Designing a minibinder for a MarR-type domain

The target is an HTH marR-type domain-containing protein from Gammaproteobacteria.

Target sequence: MLIANKKINQAALNTTLIHQSYSEYAKRFNLNYNELIVLYSLVTQKVCTQKQIGAIRELPKQTVHNICRKWIAEGIINVLDNAEDKREKNLTLSKKGQTLALPIIEPLLELEYQSVAEFGAENMHAFIHYFSTLQKIIAKNIGSK

Starting design: SEQDEEIRETFIQLVQNRRAWRRLLDRLPPDADSPLRRFVKGTIQIPSFIIQAFLYGARGNPELYEELEERKNS

Predicted structure:
């Protein structure tokens, strides 16, 4: 029990350390973490709504809204009509936005790829197994209430 | 190919894992100070960058890349 709780706390610390690494990367380009993730989302998803932006890292709705409003005003983000949901606008990077974003985001994507490749298939299978097992146990115990 | 099938299977498992953690987060009370909620929220981010790394690696194989892109949101 005590050992398992210590390991869970250590796992949570690792997510904080990953966040810090991304924040340090962002700082090199005069961005904060949240701005980096919005930019990342626009590059990797190409066309998306504010709701979809930042979903990868679970950014708060108001944070995404404020960043997008700023970059729309600066001509970095274009607003497009959304035929599937007229209440939610599609967002894409402008040509100016792509010129800004790609030199920042593409090296980050390469770093992520190289890190996962170094982690390796055997470790990946173990990760998926244990993370799936833990999720199921937590979900079961919460659902019993 | 055999390597492509392994990549596809691993990718599907990553997407399912992230989706399951996200569903768990949605069932937790919205109290931002909850240690369990913080743990679950932070944990979702780990498979997210791995999923993107698989997509990035698949860029040289358009048929595989398109299949993975479609499955990313399933």
């Amino acid at each position: 029990m005590l050992i398992a709780n210590k390991k869970i706390n250590q796992a949570a610390l690792n997510t904080t350390l990953i966040h810090q690494s991304y924040s340090e990367y962002a700082k090199r380009f005069n961005l904060n973490y949240n701005e980096l993730i919005v930019l990342y989302s626009l590059v990797t998803q190409k066309v998306c709504t504010q709701k979809q932006i930042g979903a990868i890292r679970e950014l708060p709705k108001q944070t995404v809204h404020n960043i997008c409003r700023k970059w729309i005003a600066e001509g970095i983000i274009n607003v497009l009509d959304n035929a599937e949901d007229k209440r939610e606008k599609n967002l894409t990077l402008s040509k100016k936005g792509q010129t800004l974003a790609l030199p920042i985001i593409e090296p980050l994507l390469e770093l992520e790829y190289q890190s996962v490749a170094e982690f390796g298939a055997e470790n990946m299978h173990a990760f998926i197994h244990y993370f799936s097992t833990l999720q199921k146990i937590i979900a079961k115990n919460i659902g019993s209430k | 190919s055999e390597q492509d099938e392994e990549i596809r299977e691993t990718f599907i498992q990553l997407v399912q894992n992230r989706r399951a953690w996200r569903r768990l987060l949605d069932r937790l009370p919205p109290d931002a100070d909850s240690p369990l909620r913080r743990f679950v929220k932070g944990t979702i981010q780990i498979p997210s960058f791995i999923i993107q790394a698989f997509l990035y690696g698949a860029r040289g194989n358009p048929e595989l890349y398109e299949e993975l892109e479609e499955r990313k949101n399933s």

The 74-residue binder sits on the target mainly through its first two helices. On helix 1, Leu14 rests on target Ile128, and Trp21 lies against target Phe131, Leu134, Gln135 and Ile138. Helix 2 runs from Phe39, beside target Ile8 and Ala11, to Tyr56, beside target Leu109, Glu110 and Tyr113.

All structures and binding outcomes here are computed, not measured. Each round mutates the working design, the best so far, and is compared with it.

Round 1. Following S48D, how does the binder compare with the working design? Prediction: it binds comparably. On helix 2, Ser48 touches target Ile56 and hydrogen-bonds to its backbone. Aspartate forms a salt bridge with target Arg57 instead, while binder Asn17 loses its hydrogen bond to target Ser132. The gains and losses may cancel, and Ser48 stays.

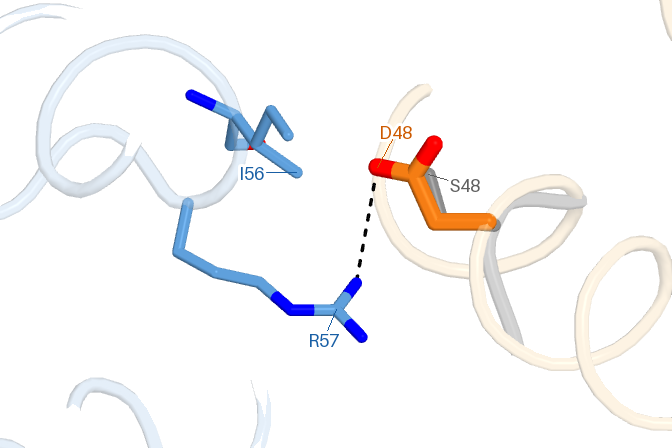
S48D beside target Ile56 and Arg57, with the old side chain gray, the new one orange and target residues blue. Here and below, any dashes link polar atoms that lie close in one sampled model; some don't hold up in repeat predictions, and the text doesn't count them.

Round 2. How does R22S change binding? Prediction: it leaves binding about as is. Arg22, on helix 1, forms a salt bridge with target Glu58 and a hydrogen bond to the backbone of target Ala55. The short serine only grazes Glu58, which suggests these polar links add little. Arg22 is retained.

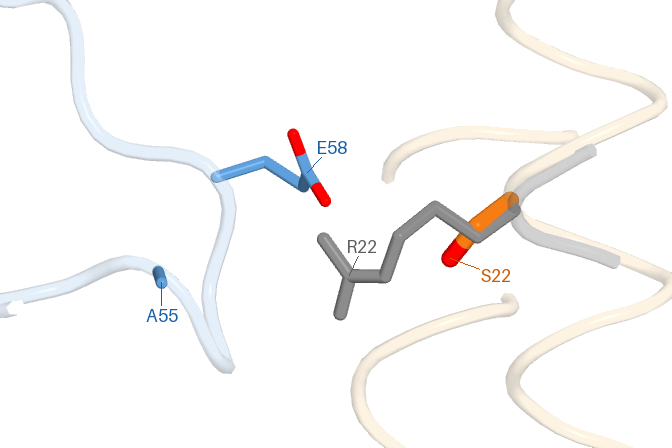
R22S with target Ala55 and Glu58.

Round 3. Is L14K likely to enhance or reduce affinity? Prediction: it reduces affinity greatly. Leu14 covers target Ile128, and with lysine there the binder has no reliably modelled position. A charged side chain probably suits this nonpolar surface poorly. Leu14 stays.

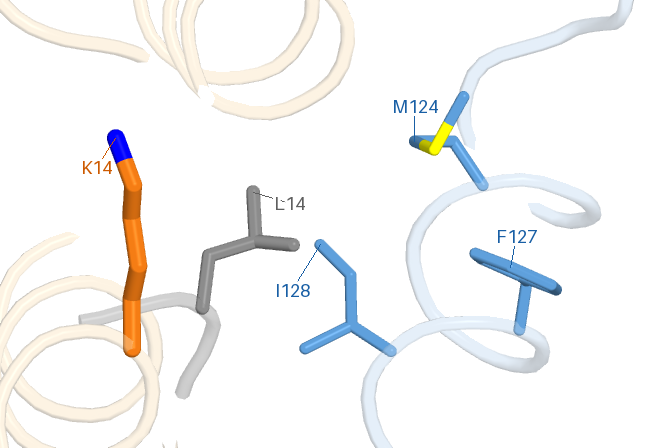
L14K with target Met124, Phe127 and Ile128.

Round 4. If L25P, L36F, F39Y and Q52R were the only differences, would binding remain the same? Prediction: no, it would fall sharply. In the working design, Leu25 brushes target Glu58, Leu36 meets Ile138, Phe39 meets Ile8, Ala11 and Leu134, and Gln52 meets Tyr40 and Thr44. The variant's placement is uncertain. Proline could disrupt helix 1, or the larger side chains could crowd the interface. None is kept.

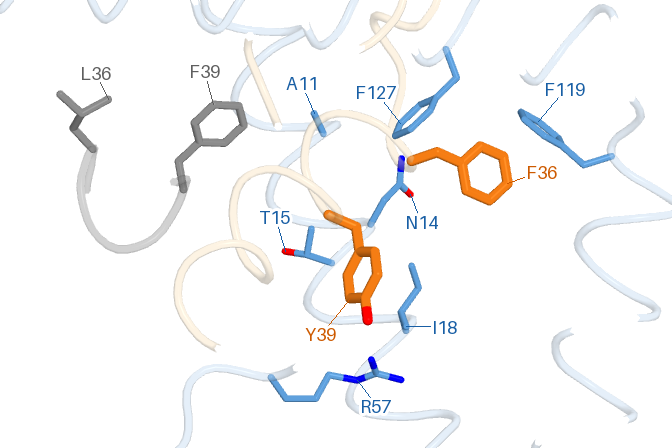
F39Y and L36F, overlaid on the earlier design's pose, with target residues including Ala11, Thr15 and Phe127.

Round 5. With I44H, how does the binder compare? Prediction: it binds about equally well. On helix 2, histidine settles against target Glu58, which Ile44 hardly reaches. Binder Trp21 and Ile46 gain contacts while Leu28 and Lys41 lose theirs, apparently an even trade. Ile44 remains.

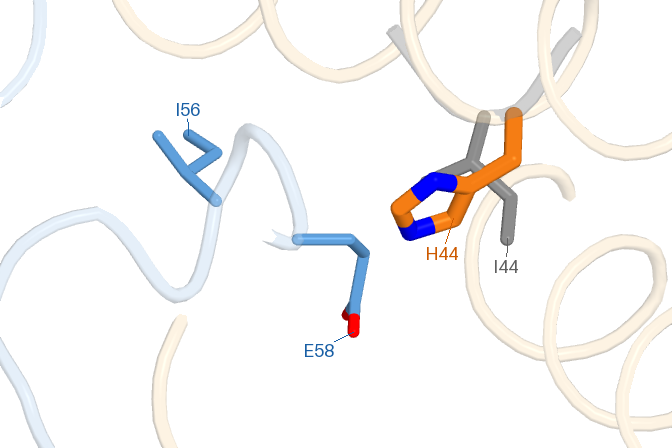
I44H with target Ile56 and Glu58.

Round 6. What does T43Y do to binding? Prediction: it changes little. Threonine and tyrosine both lie against target Phe131, so the added ring finds no new partner. Binder Arg59 gains a salt bridge to target Glu110, among other shifts, but Asn17 and Ala20 lose hydrogen bonds. Thr43 stays.

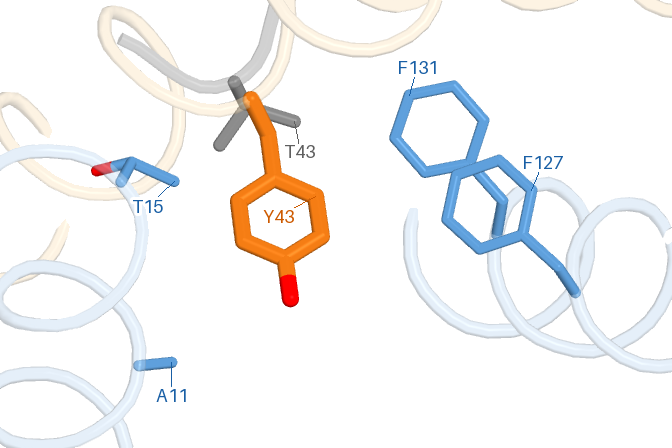
T43Y with target Ala11, Thr15, Phe127 and Phe131.

Round 7. Are E9R, Q45F, F49M and L55I together enhancing or reducing? Prediction: they enhance affinity. Gln45 touches target Arg57 and hydrogen-bonds to its backbone. Phenylalanine gives up that bond but reaches target Ile18 and Tyr22 as well, and binder Ile46 also meets Ile18. Met49 keeps the contact Phe49 has with target Glu112 but not Val116. Positions 9 and 55 make no lasting contact. Wider nonpolar packing is a plausible cause, though no mutation is isolated. All four enter the working design.

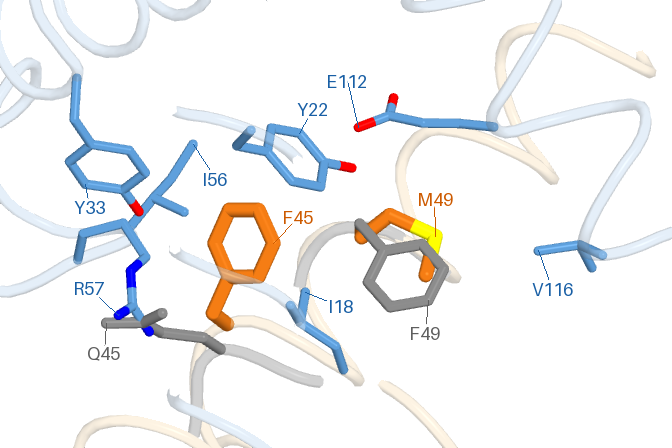
Q45F and F49M with target residues including Ile18, Tyr22, Arg57, Glu112 and Val116.

Round 8. If Q52E were the only difference, would binding remain the same? Prediction: yes, roughly. Glutamate is shaped much like glutamine and rests on the same target residues, Tyr40 and Thr44, so the charge seems tolerated. A few contacts gained elsewhere bring no clear benefit, and Gln52 stays.

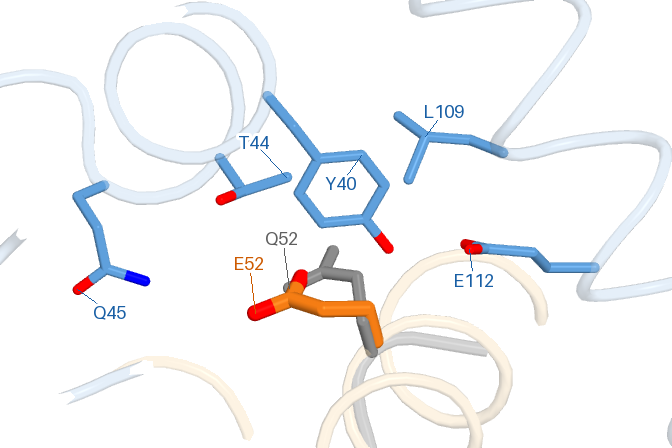
Q52E with target residues including Tyr40, Thr44 and Gln45.

Round 9. Following E6N, N17H, A20T and F54I, how does the binder compare? Prediction: it binds worse. Position 6 has no stable contact either way. His17 leans on target Phe131 more than Asn17 does, but Thr20 loses the packing and backbone hydrogen bond that Ala20 makes with target Gln135. Ile54 loses the phenylalanine's contact with target Val116, and binder Pro47 and Ile50 leave target Phe131 and Phe127. Looser packing may explain the decline. The set is dropped.

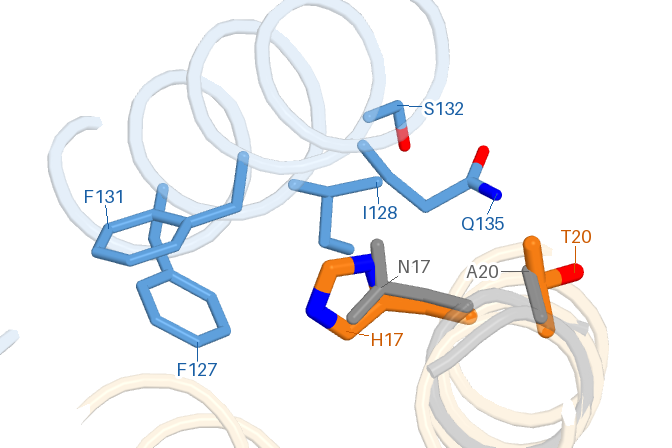
N17H and A20T with target residues including Phe131, Ser132 and Gln135.

Round 10. How do N17Q, A20L, L28I and F45Y change binding? Prediction: they erode it severely. Beforehand, Asn17 lies loosely near target Ser132, Ala20 meets Gln135, Leu28 in the loop meets Ile142, and Phe45 meets Ile18, Tyr22 and Arg57. No dependable binding position emerges for the variant. Leucine may be too large at position 20, but the cause is unresolved. None is carried forward.

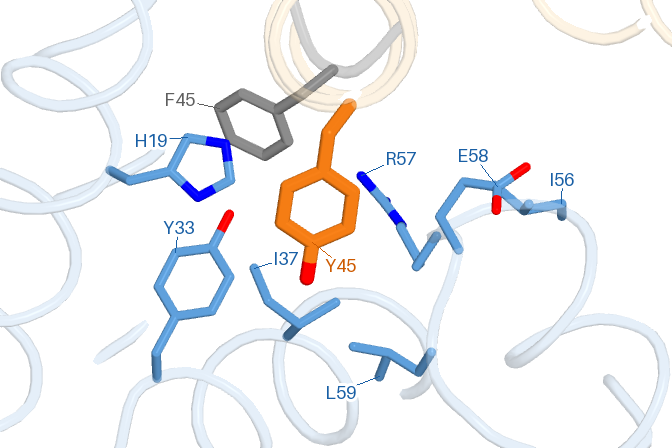
F45Y with target residues including His19, Tyr33, Ile56 and Arg57.

Round 11. Do N17T, A20G, R27E and E67S enhance or reduce affinity? Prediction: neither. Thr17 fits more closely than asparagine against target Phe131 and Ser132, and Gly20 keeps the backbone hydrogen bond to target Gln135. Glu27 loses the arginine's bond to the backbone of target Ala139, while position 67, on helix 3, has no regular contact. The effects may offset each other, and the working design is unchanged.

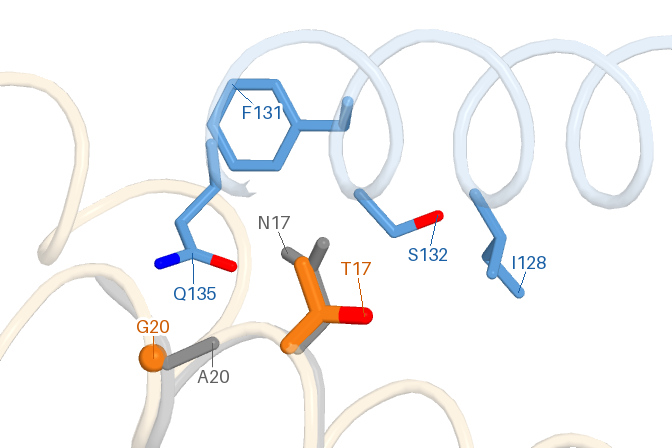
N17T and A20G with target Ile128, Phe131, Ser132 and Gln135.

Round 12. With only F39M, G42H, I44F and Y56E changed, would binding stay the same? Prediction: no, it would decrease greatly. Met39 only skims the target patch around Ile8 and Ala11 that Phe39 covers. Glu56 keeps target Leu109 but loses the tyrosine's packing on Glu110 and Tyr113 and its hydrogen bond to Glu110. Positions 42 and 44 touch lightly before and after. Removing aromatic rings from both ends of helix 2 is the likeliest cause. All four are discarded.

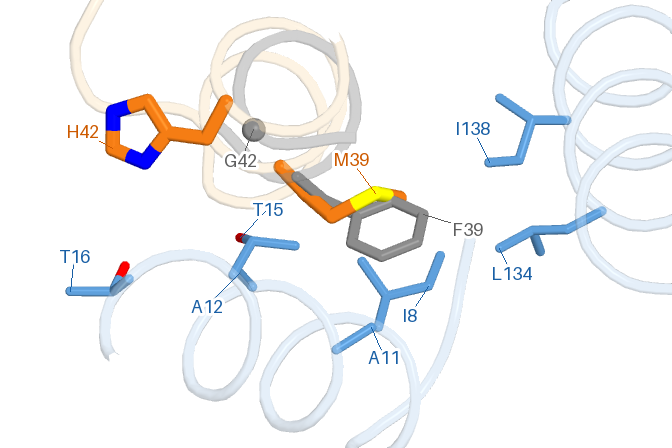
F39M and G42H with target residues including Ile8, Ala11, Thr15 and Leu134.

Round 13. After N17T, T43W, I44F and P47I, how does the binder compare? Prediction: it binds better. Thr17 packs against target Phe131 and hydrogen-bonds to Ser132, both of which Asn17 only brushes. Trp43 extends from target Phe131 to Thr15 and Phe127, and Phe44 firms up a faint contact with target Ile56. At position 47, the partner shifts from target Phe131 to Phe127, and removing proline may steady the helix. Binder Arg37 gains a salt bridge with target Glu58, though a few other contacts lapse. The four are adopted together.

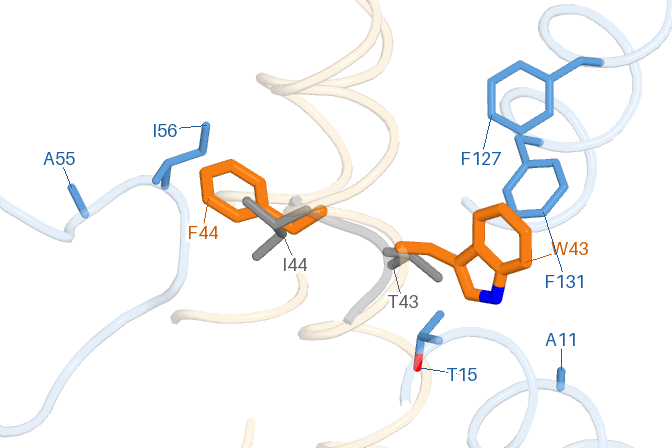
T43W and I44F with target residues including Thr15, Ile56, Phe127 and Phe131.

Round 14. How does W43T change binding? Prediction: it boosts binding. Threonine keeps target Phe131 and gives up the tryptophan's contacts with Thr15 and Phe127, so the contacts alone do not explain the gain. Perhaps the site tolerates tyrosine, as in round 6, but is tight for tryptophan. This suggests that the previous gain comes from the other three mutations. Thr43 returns to the working design.

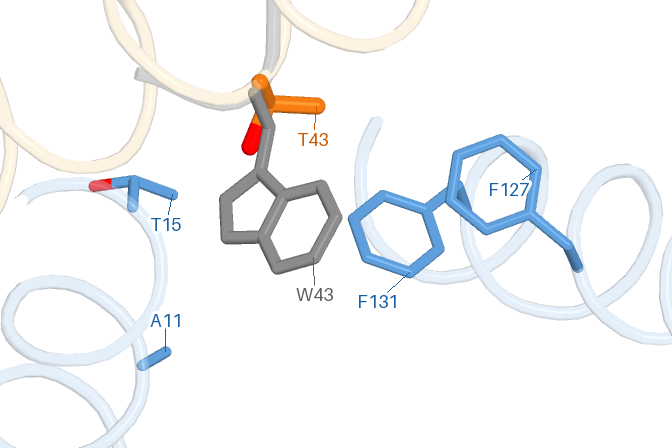
W43T with target Ala11, Thr15, Phe127 and Phe131.

Round 15. Are T10Y, L14I, Q52F and G57Y enhancing or reducing? Prediction: they are strongly reducing. Tyr10 presses on target Met124 and Ile128, and Tyr57 on target Tyr113, where the old residues hardly touch. Ile14 keeps target Ile128, and Phe52 adds Ile56 to Tyr40 and Thr44. However, binder Thr17 loses its hydrogen bond, Gln13 and Ala53 each lose a contact, and Lys41 approaches the like-charged target Arg57. The three new rings may push the binder out of its fit. The set is rejected.

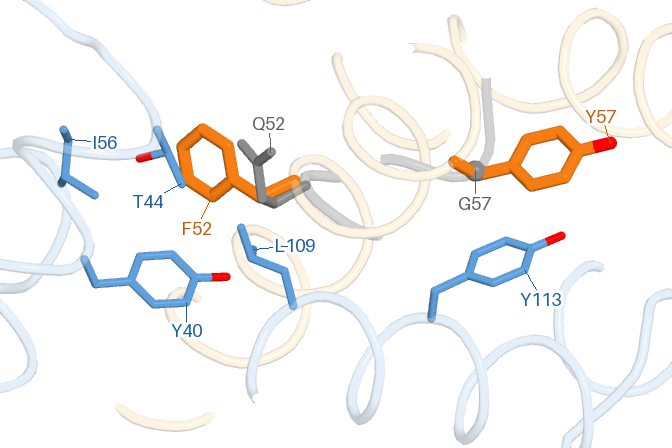
Q52F and G57Y with target Tyr40, Thr44, Ile56, Leu109 and Tyr113.

Round 16. If L24Y, L25K, F39S and G42E were the only differences, would binding hold? Prediction: no, it would drop steeply. Serine largely vacates the site Phe39 fills among target Ala11, Ala12, Phe131 and Leu134. Tyr24 keeps target Ile138 but swaps Gln135 and Ala139 for Ile142, which binder Leu28 leaves. Lys25 gains a salt bridge to target Glu58 as Arg37 loses one, and Glu42 presses on target Thr15, which glycine just skirts. Lost hydrophobic packing probably matters most. None is kept.

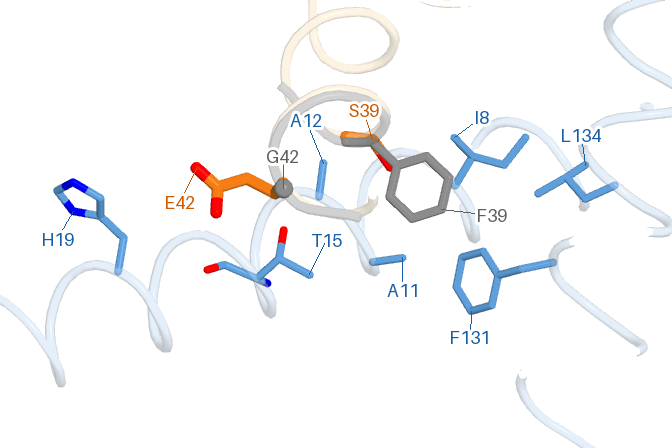
F39S and G42E with target residues including Ala11, Ala12, Thr15, Phe131 and Leu134.

The best design overall comes from round 14 and carries E9R, N17T, I44F, Q45F, P47I, F49M and L55I. It is predicted to bind far better than the start, with a confidently modelled interface.

Final design: SEQDEEIRRTFIQLVQTRRAWRRLLDRLPPDADSPLRRFVKGTFFIISMIIQAFIYGARGNPELYEELEERKNS

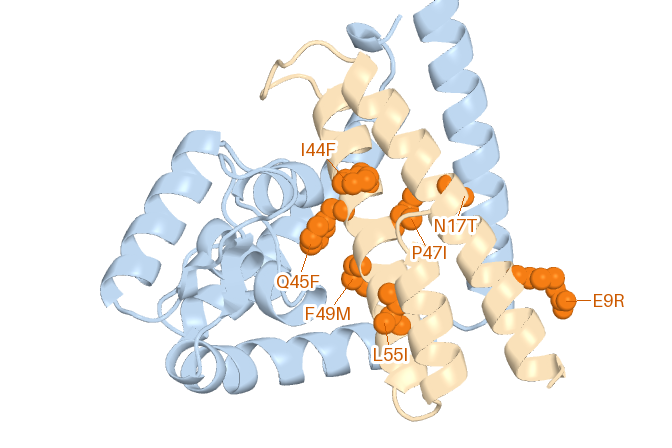
The final complex, with the target pale blue, the binder pale orange and side chains that differ from the start as orange spheres.

The predictions favor a largely hydrophobic binding face. On helix 1, a nonpolar residue at position 14 covers target Ile128, while Trp21 and Leu24 follow the target helix from Phe131 to Ala139. On helix 2, Phe39 and Tyr56 appear to anchor the ends, although each is only ever replaced alongside other mutations. Between them, the favored set is Phe44 on target Ile56, Phe45 on Tyr22 and Arg57, Ile47 and Ile50 on Phe127, and Phe54 on Val116. Modest side chains appear to suit binder positions 17, 20, 42 and 43, with Thr17 hydrogen-bonding to target Ser132.

The single changes at positions 22 and 48, which alter polar links near target Arg57 and Glu58, make little predicted difference. The predictions argue against lysine at position 14 and tryptophan at 43 and, less directly, against giving up Phe39 or adding several bulky rings at once.